The target was a HicB-like antitoxin domain-containing protein from Limosilactobacillus, with this sequence: MDLVTYPAVLTTTENEYRIEFPDLPAANVVDQDLERAQLRARIGLALMIADRLSHFEPVPQPGTVALPDLATNQQEIAVTTDLDQY

Our starting binder was a nanobody of 122 residues: QVQLVESGGGLVQAGGSLRLSCAASGRTEGIIAMAWFRRAPGKEREFVAAIRWRLGITYYTDSVKGRFTISRDHAKNTVSLQMNSLRPEDTAVYYCAATDFNSHSGKYTESWGQGTRVTVSA

In silico complex, binder last:
Amino acid sequence: MDLVTYPAVLTTTENEYRIEFPDLPAANVVDQDLERAQLRARIGLALMIADRLSHFEPVPQPGTVALPDLATNQQEIAVTTDLDQY
Amino acid sequence: QVQLVESGGGLVQAGGSLRLSCAASGRTEGIIAMAWFRRAPGKEREFVAAIRWRLGITYYTDSVKGRFTISRDHAKNTVSLQMNSLRPEDTAVYYCAATDFNSHSGKYTESWGQGTRVTVSA
């Protein structure tokens, strides 16, 4: 079990949930269902980290890119994934 | 930390084959991927092949596709590079490398072997 946690910004609109990783934008997801967005973010984060490591590319540590000032429809969340599963 | 030891290098005629092996020891449970790189005389180290440790997904540089095969053995913590149809331009020191995540430090790390020499004669 190799857990990593990255900060992300959850943006909520009327029919859409967007989870964006300042450190790892390639892992960003958009979904109409919150639980599905969170699952896809967890999987995408792990897959993108593993892909970079497989190519010997640097992976930013969590919090390397500062979070933006958050709008009223945005909140900081922590996305935890297990690198062993993916 | 992961320690890597290569073996299998040597002298071979063009068109021949060699199999390189790399054994990983130490803190191996965090390994994400293992790879082979090579450095020819006067050139920069270049990527050859990599394998994702758990999923088995493989990556190859274009010049070796169809000739080289990377594989892993979980029980032995080894990665191998089967090199077929060797050419003089494959002459290089070949390095085993690994990337891993250390759950104690929260850091991603790279480990490198000392290299094994492959010489392909015309």

Let's look first at the site, numbering each chain sequentially rather than by an antibody scheme. Target Phe56 lay against the binder's Ala35, Phe37 and several CDR3 residues. Beside it, CDR2 met target Ser54 and His55, while CDR3 covered a largely hydrophobic patch that included target Val4, Tyr6, Leu53 and Val59. Target Asp2 and Asp84 supplied an acidic edge.

Every structure here was modelled, and every outcome was predicted from those models rather than measured. Each mutant was made from the best binder so far, the template, and compared with it.

## Mutant 1: A50L+R54K+Y108F

In the starting binder, Ala50 grazed target Ser54, Arg54 hydrogen-bonded to the backbone of target Asp84, and CDR3's Tyr108 hydrogen-bonded to target Tyr6 within the hydrophobic patch. Predicted binding was much stronger, and this mutant became the template.

The pose shifted. Leu50 reached target Ser54 and Phe56, and Lys54 formed a salt bridge with target Asp2. Phe108 settled against target Val4, Tyr6, Val59 and Leu83, its backbone bonding to target Gln61. A ring without a hydroxyl plausibly suited that greasy surface, though we can't credit any one substitution.

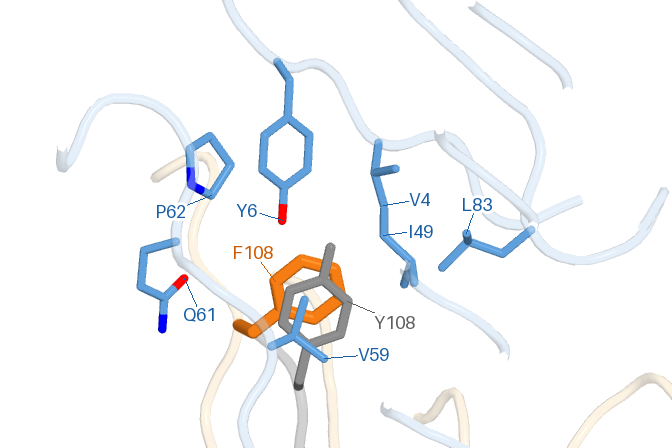
Y108F near target Val4, Tyr6, Val59 and Gln61, with the old side chain gray, the new one orange and target residues blue. Here and below, any dashes link polar atoms that lie close in one sampled model; the discussion ignores those that don't recur across predictions.

## Mutant 2: R52F+Y59N+G106D

In CDR2, Arg52 touched target Leu53 and bonded to the backbone of target Leu83, while Tyr59 rested on target Ser54. CDR3's Gly106 skimmed target Pro62. The modelled interaction got far weaker, and no reliable pose emerged. Phenylalanine cannot supply arginine's hydrogen bond, which may have been part of the cost.

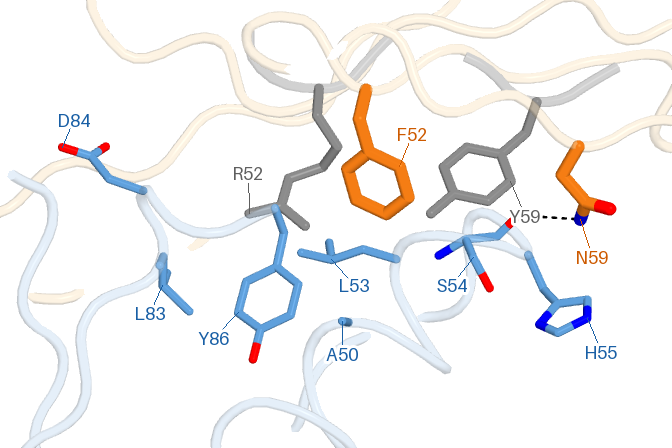
R52F and Y59N with target Leu53, Ser54, His55 and Leu83.

## Mutant 3: L50A+R52K+A97G

Binder Leu50 and Ala97 both touched target Phe56, and Arg52 reached target Leu53 and Leu83. This mutant was expected to be a much weaker binder. All three replacements made only glancing contact, so the smaller residues probably left the interface loosely filled.

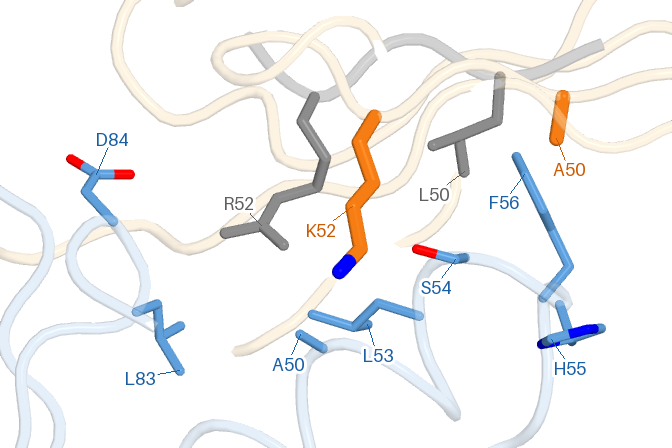
R52K and L50A with target Leu53, Ser54, Phe56 and Leu83.

## Mutant 4: K54R+T58P

In CDR2, Lys54 paired with target Asp2 and bonded to the backbone of target Met1, whereas Thr58 had no lasting contact. The predicted effect was strongly negative. Arg54 formed salt bridges with target Asp2 and Asp84 but lost the backbone bond, and Pro58 stayed off the target. That trade didn't readily explain so large a drop.

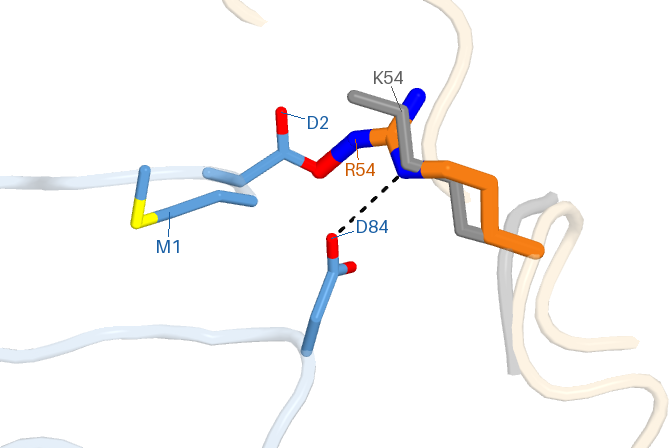
K54R beside target Met1, Asp2 and Asp84.

## Mutant 5: Y59W+A98Y+K107V

Binder Tyr59 leaned on target Ser54, while CDR3's Ala98 and Lys107 brushed target Phe56 and Gln61, respectively. These substitutions were predicted to destabilize the complex greatly. With no dependable pose to inspect, we can only suspect that two larger rings were hard to accommodate.

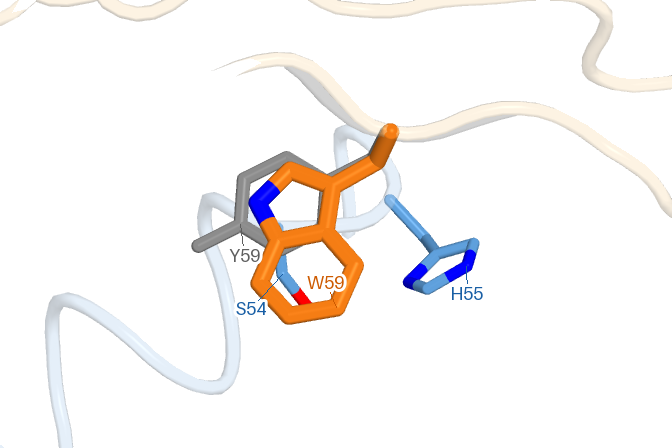
Y59W laid onto the template's pose, beside target Ser54 and His55.

## Mutant 6: W53F+K54R

CDR2's Trp53 had no steady partner on the target, while its neighbour Lys54 engaged target Met1, Asp2 and Asp84. Predicted binding came out much weaker. Arg54 again bridged both aspartates and lost the backbone bond, and binder Ile32, Phe47 and Phe108 each gave up a contact. Despite some gains elsewhere, the binder may have been seated less well.

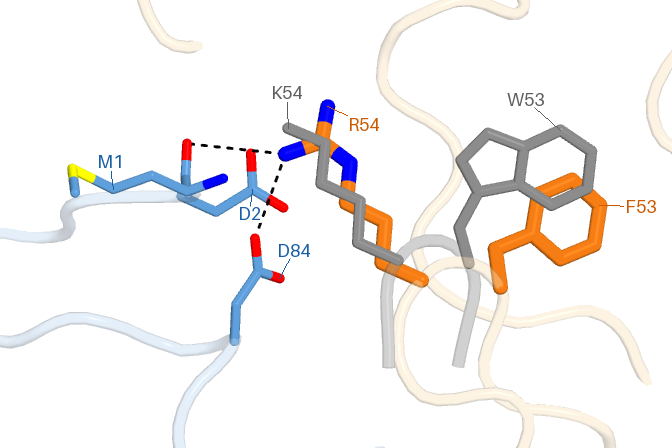
K54R and W53F with target Met1, Asp2 and Asp84.

## Mutant 7: G106D+F108I

Back in CDR3, Gly106 scarcely met target Pro62, and Phe108 covered target Val4, Tyr6, Val59 and Leu83. The pair had a large negative predicted effect and left the pose uncertain. Isoleucine may have covered less of the patch than a flat ring, or aspartate may have strained a loop that relied on glycine's flexibility.

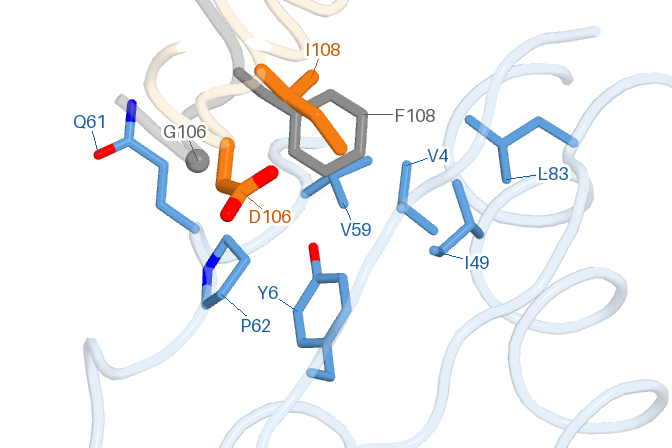
F108I and G106D with target Val4, Tyr6, Val59 and Pro62.

## Mutant 8: I32V+R52L+F108M

Binder Ile32, Arg52 and Phe108, one from each CDR, all contacted target Leu83. Changing them made the modelled interaction far weaker, and the binder could not be placed with confidence. Giving up a methyl group, a charged hydrogen-bond donor and an aromatic ring together probably removed too much.

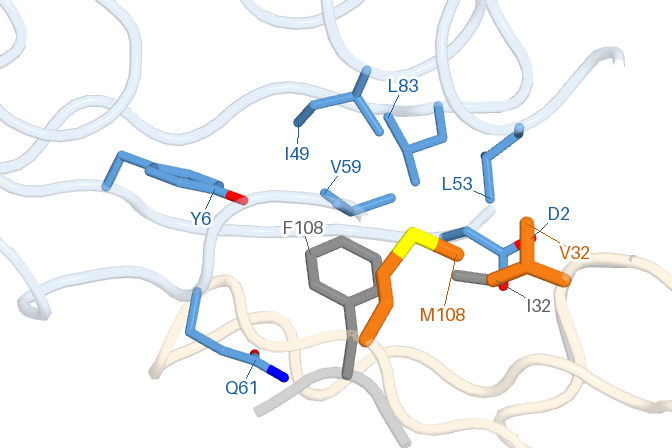
F108M and I32V laid onto the template's pose, near target Tyr6, Val59 and Leu83.

## Mutant 9: I32K+E110V

CDR1's Ile32 lay against target Leu83, and CDR3's Glu110 against target Phe56. Predicted binding was about the same, so the template stayed.

Both replacements kept those contacts, and Lys32 added salt bridges to target Asp2 and Asp84. Its long hydrocarbon stem apparently stood in for isoleucine. The new charge pairs may have only offset the cost of shedding water and the contacts lost elsewhere.

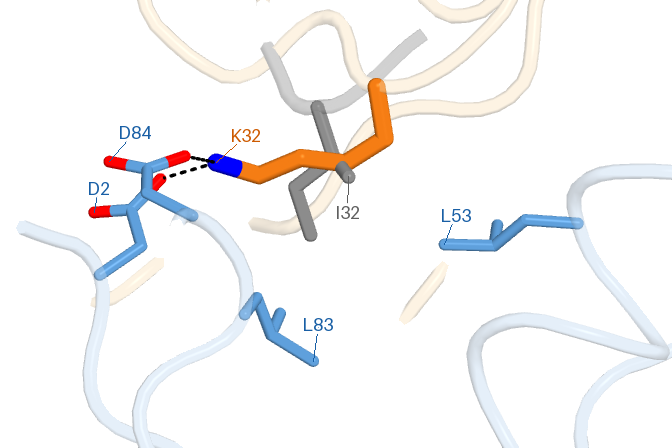
I32K among target Asp2, Leu53, Leu83 and Asp84.

## Mutant 10: A33V+L50A+K54R

CDR1's Ala33 had no consistent contact. Binder Leu50 touched target Ser54 and Phe56, and Lys54 held the acidic edge. This combination was predicted to stabilize the complex, and it became the template.

Val33 now reached target Phe56 as Ala50 withdrew, and Arg54 kept the salt bridge to target Asp2. Valine may have taken over leucine's packing role. Notice that L50A and K54R had each appeared in losing mutants, so their company seemed to matter.

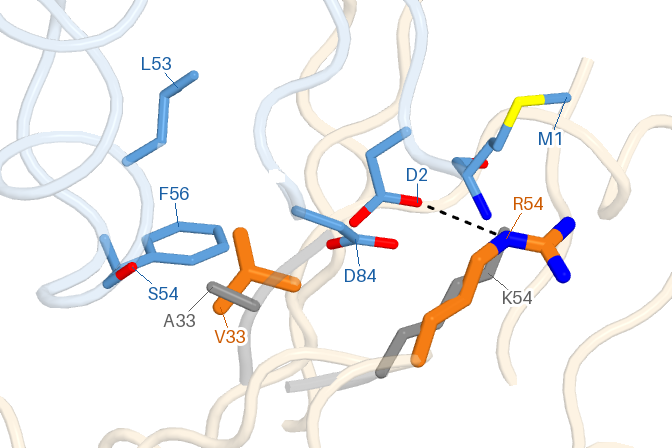
K54R and A33V with target Met1, Asp2, Phe56 and Asp84.

## Mutant 11: Y59I+A97M+F101I

Binder Tyr59 now lay along target Ser54 and His55, Ala97 against target Phe56, and Phe101 over target Val4 and Thr5. The result was expected to be a far weaker binder, and its pose was unresolved. Two aromatic surfaces were gone, and methionine may have crowded target Phe56.

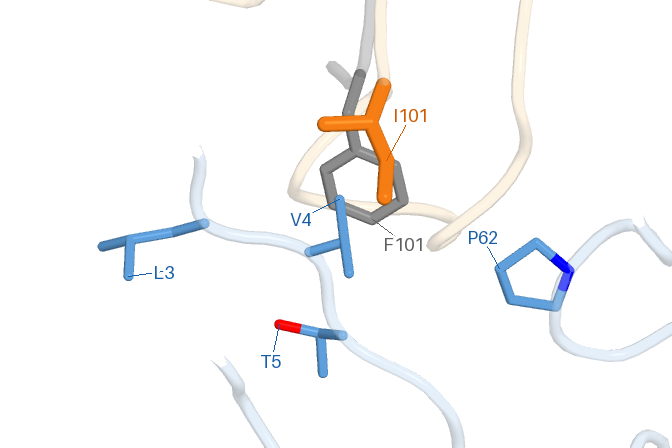
F101I laid onto the template's pose, near target Leu3, Val4 and Thr5.

## Mutant 12: V33A+F101V

Binder Val33 touched target Phe56, while Phe101 covered the target's strand at Val4 and Thr5. With both shortened, predicted binding was much weaker and no convincing pose remained. The likely cost was hydrophobic contact lost in two places at once.

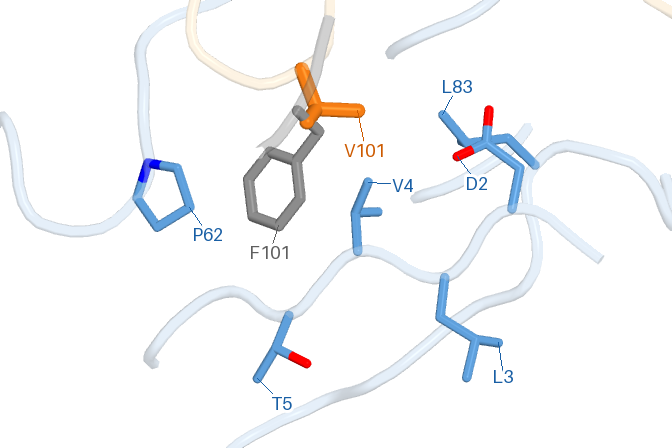
F101V near target Val4, Thr5 and Pro62.

## Mutant 13: I32Q+A97V

Binder Ile32 contacted target Asp2 and Leu83, and Ala97 sat next to target Phe56. Here the predicted effect was sharply negative, with no trustworthy pose. Since position 32 had accepted lysine in another setting, I'd suspect crowding by the branched Val97, although glutamine could also have been responsible.

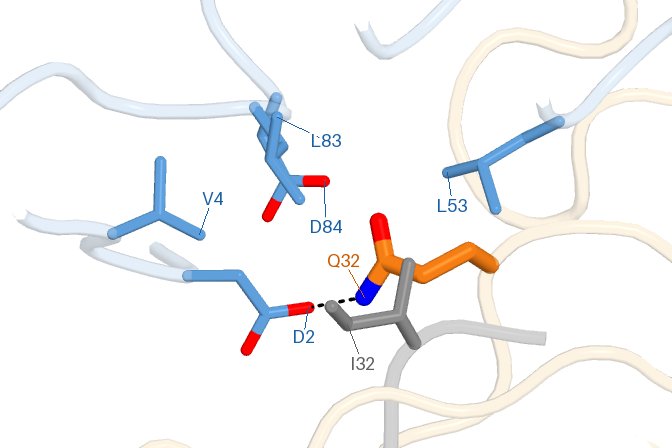
I32Q among target Asp2, Leu53 and Leu83.

## Mutant 14: W53F+T58P

Neither Trp53 nor Thr58, both in CDR2, made a persistent contact with the target. The modelled interaction got stronger, and we had a new template.

Phe53 and Pro58 had no steady contacts either, so the interface didn't explain the gain. Proline restricts the backbone, and the pair perhaps favored a useful loop shape. Each had fared poorly alongside K54R on the previous template.

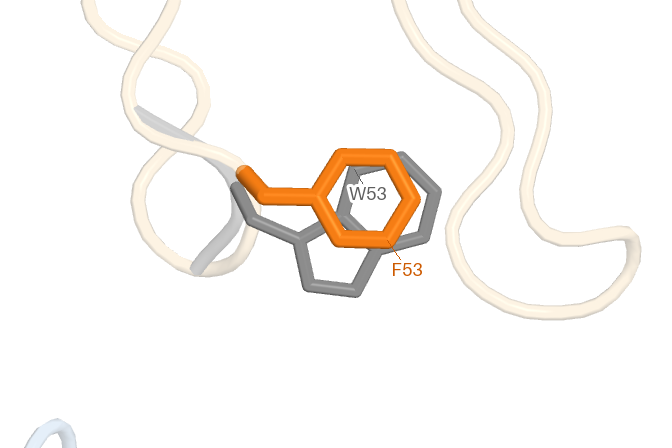
W53F, with no target residue close enough to be drawn.

## Mutant 15: V33Y+F108G+E110R

In this template, Val33 touched target Leu53, Ser54 and Phe56, Glu110 also met target Phe56, and Phe108 spanned the hydrophobic patch. The trio was predicted to destabilize the complex severely, and no clear pose emerged. Glycine presumably left the patch uncovered, while tyrosine's bulk or the charge reversal may have added to the cost.

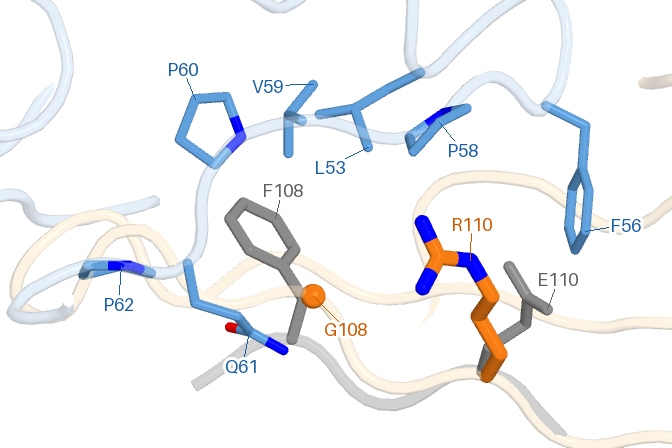
F108G and E110R laid onto the template's pose, near target Phe56, Val59 and Gln61.

## Mutant 16: R52L+T99F

Binder Arg52 now formed salt bridges with target Asp2 and Asp84 and a hydrogen bond with target Ser54. CDR3's Thr99 only grazed target Leu53 and Phe56. Predicted binding became far weaker, leaving the placement in doubt. Leucine could make none of those polar bonds, and phenylalanine may not have fitted at position 99.

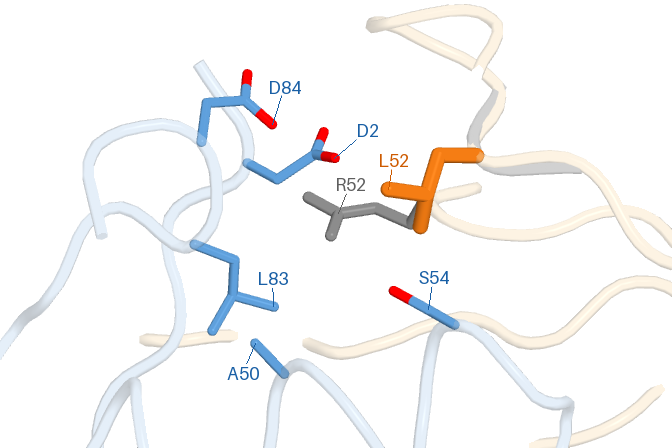
R52L laid onto the template's pose, near target Asp2, Ser54 and Asp84.

## Mutant 17: A35Y+Y59F

CDR1's Ala35 bordered target Phe56, and binder Tyr59 rested on target Ser54 and His55. A much weaker binder was expected from this pair.

Tyr35 gained a hydrogen bond to the backbone of target Leu53, but Phe59 lost target His55. Binder Val33 also lost target Phe56, and Arg52 let go of target Ser54. The large ring at position 35 may have displaced its neighbours.

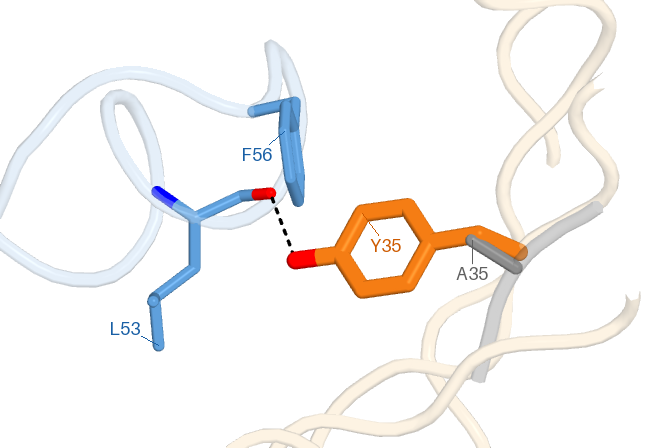
A35Y beside target Leu53 and Phe56.

## Mutant 18: G106Q+K107S

In CDR3, Gly106 lightly touched target Pro62, and Lys107 hydrogen-bonded to that proline's backbone. The modelled interaction weakened greatly.

Gln106 bonded to the backbone of target Leu3 and Thr5, but Ser107 lost lysine's bond, and binder Arg52 parted from target Asp2 and Ser54. New bonds in one loop apparently came at the expense of another.

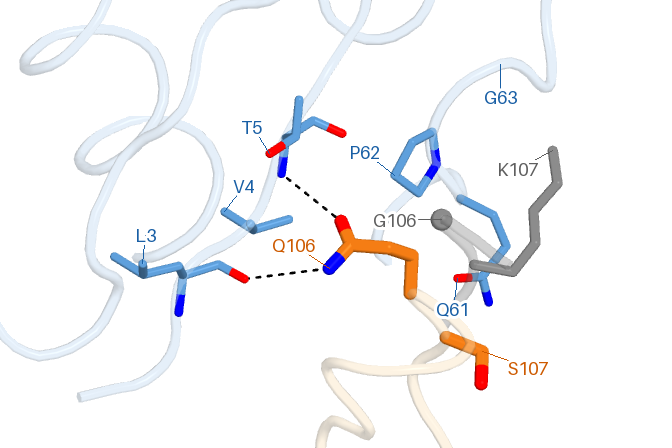
G106Q and K107S with target Leu3, Thr5, Gln61 and Pro62.

## Mutant 19: G30S+I32F+T99S

In CDR1, Gly30 had no regular contact and Ile32 touched target Asp2 and Leu83. Binder Thr99 skimmed target Leu53 and Phe56. The predicted effect was heavily negative, with no settled pose. A rigid ring may have been too bulky at position 32, but we can't separate the three substitutions.

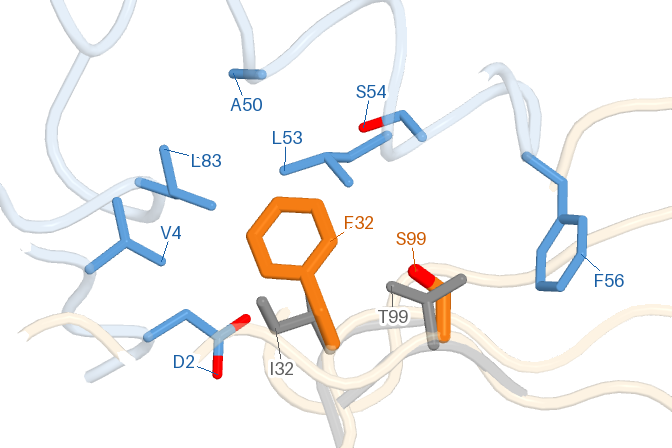
I32F and T99S laid onto the template's pose, near target Asp2, Leu53, Phe56 and Leu83.

## What the predictions favored

The best design was mutant 14, which carried A33V+W53F+T58P+Y108F relative to the start. Its modelled interface was confident, and its predicted binding was much stronger than the starting binder's.

Here is its sequence: QVQLVESGGGLVQAGGSLRLSCAASGRTEGIIVMAWFRRAPGKEREFVAAIRFRLGIPYYTDSVKGRFTISRDHAKNTVSLQMNSLRPEDTAVYYCAATDFNSHSGKFTESWGQGTRVTVSA

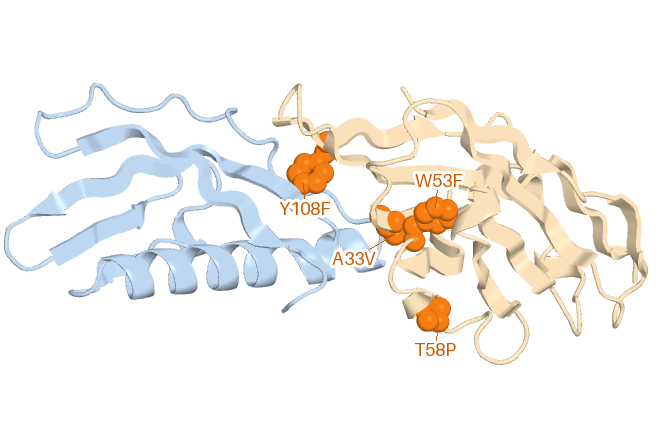
The whole final complex, with the target pale blue, the binder pale orange and the side chains that differ from the start as orange spheres.

So what did this target want? The predictions favored aromatic rings on its hydrophobic surface, with binder Phe108 over target Val4, Tyr6, Leu53 and Val59, and binder Phe101 on target Val4 and Thr5. Around target Phe56, they favored a snug lining of binder Val33, Ala35, Phe37 and Ala97. They also favored positive charge at binder positions 52 and 54 facing the acidic edge, Tyr59 against target Ser54 and His55, and Gly106 followed by Lys107 near target Pro62.

Because the substitutions came in groups, the warnings are inferences too. The predictions went against removing the rings at binder positions 101 and 108, enlarging the alanines beside target Phe56, replacing binder Arg52, and adding hydrogen bonds at the price of contacts already in place.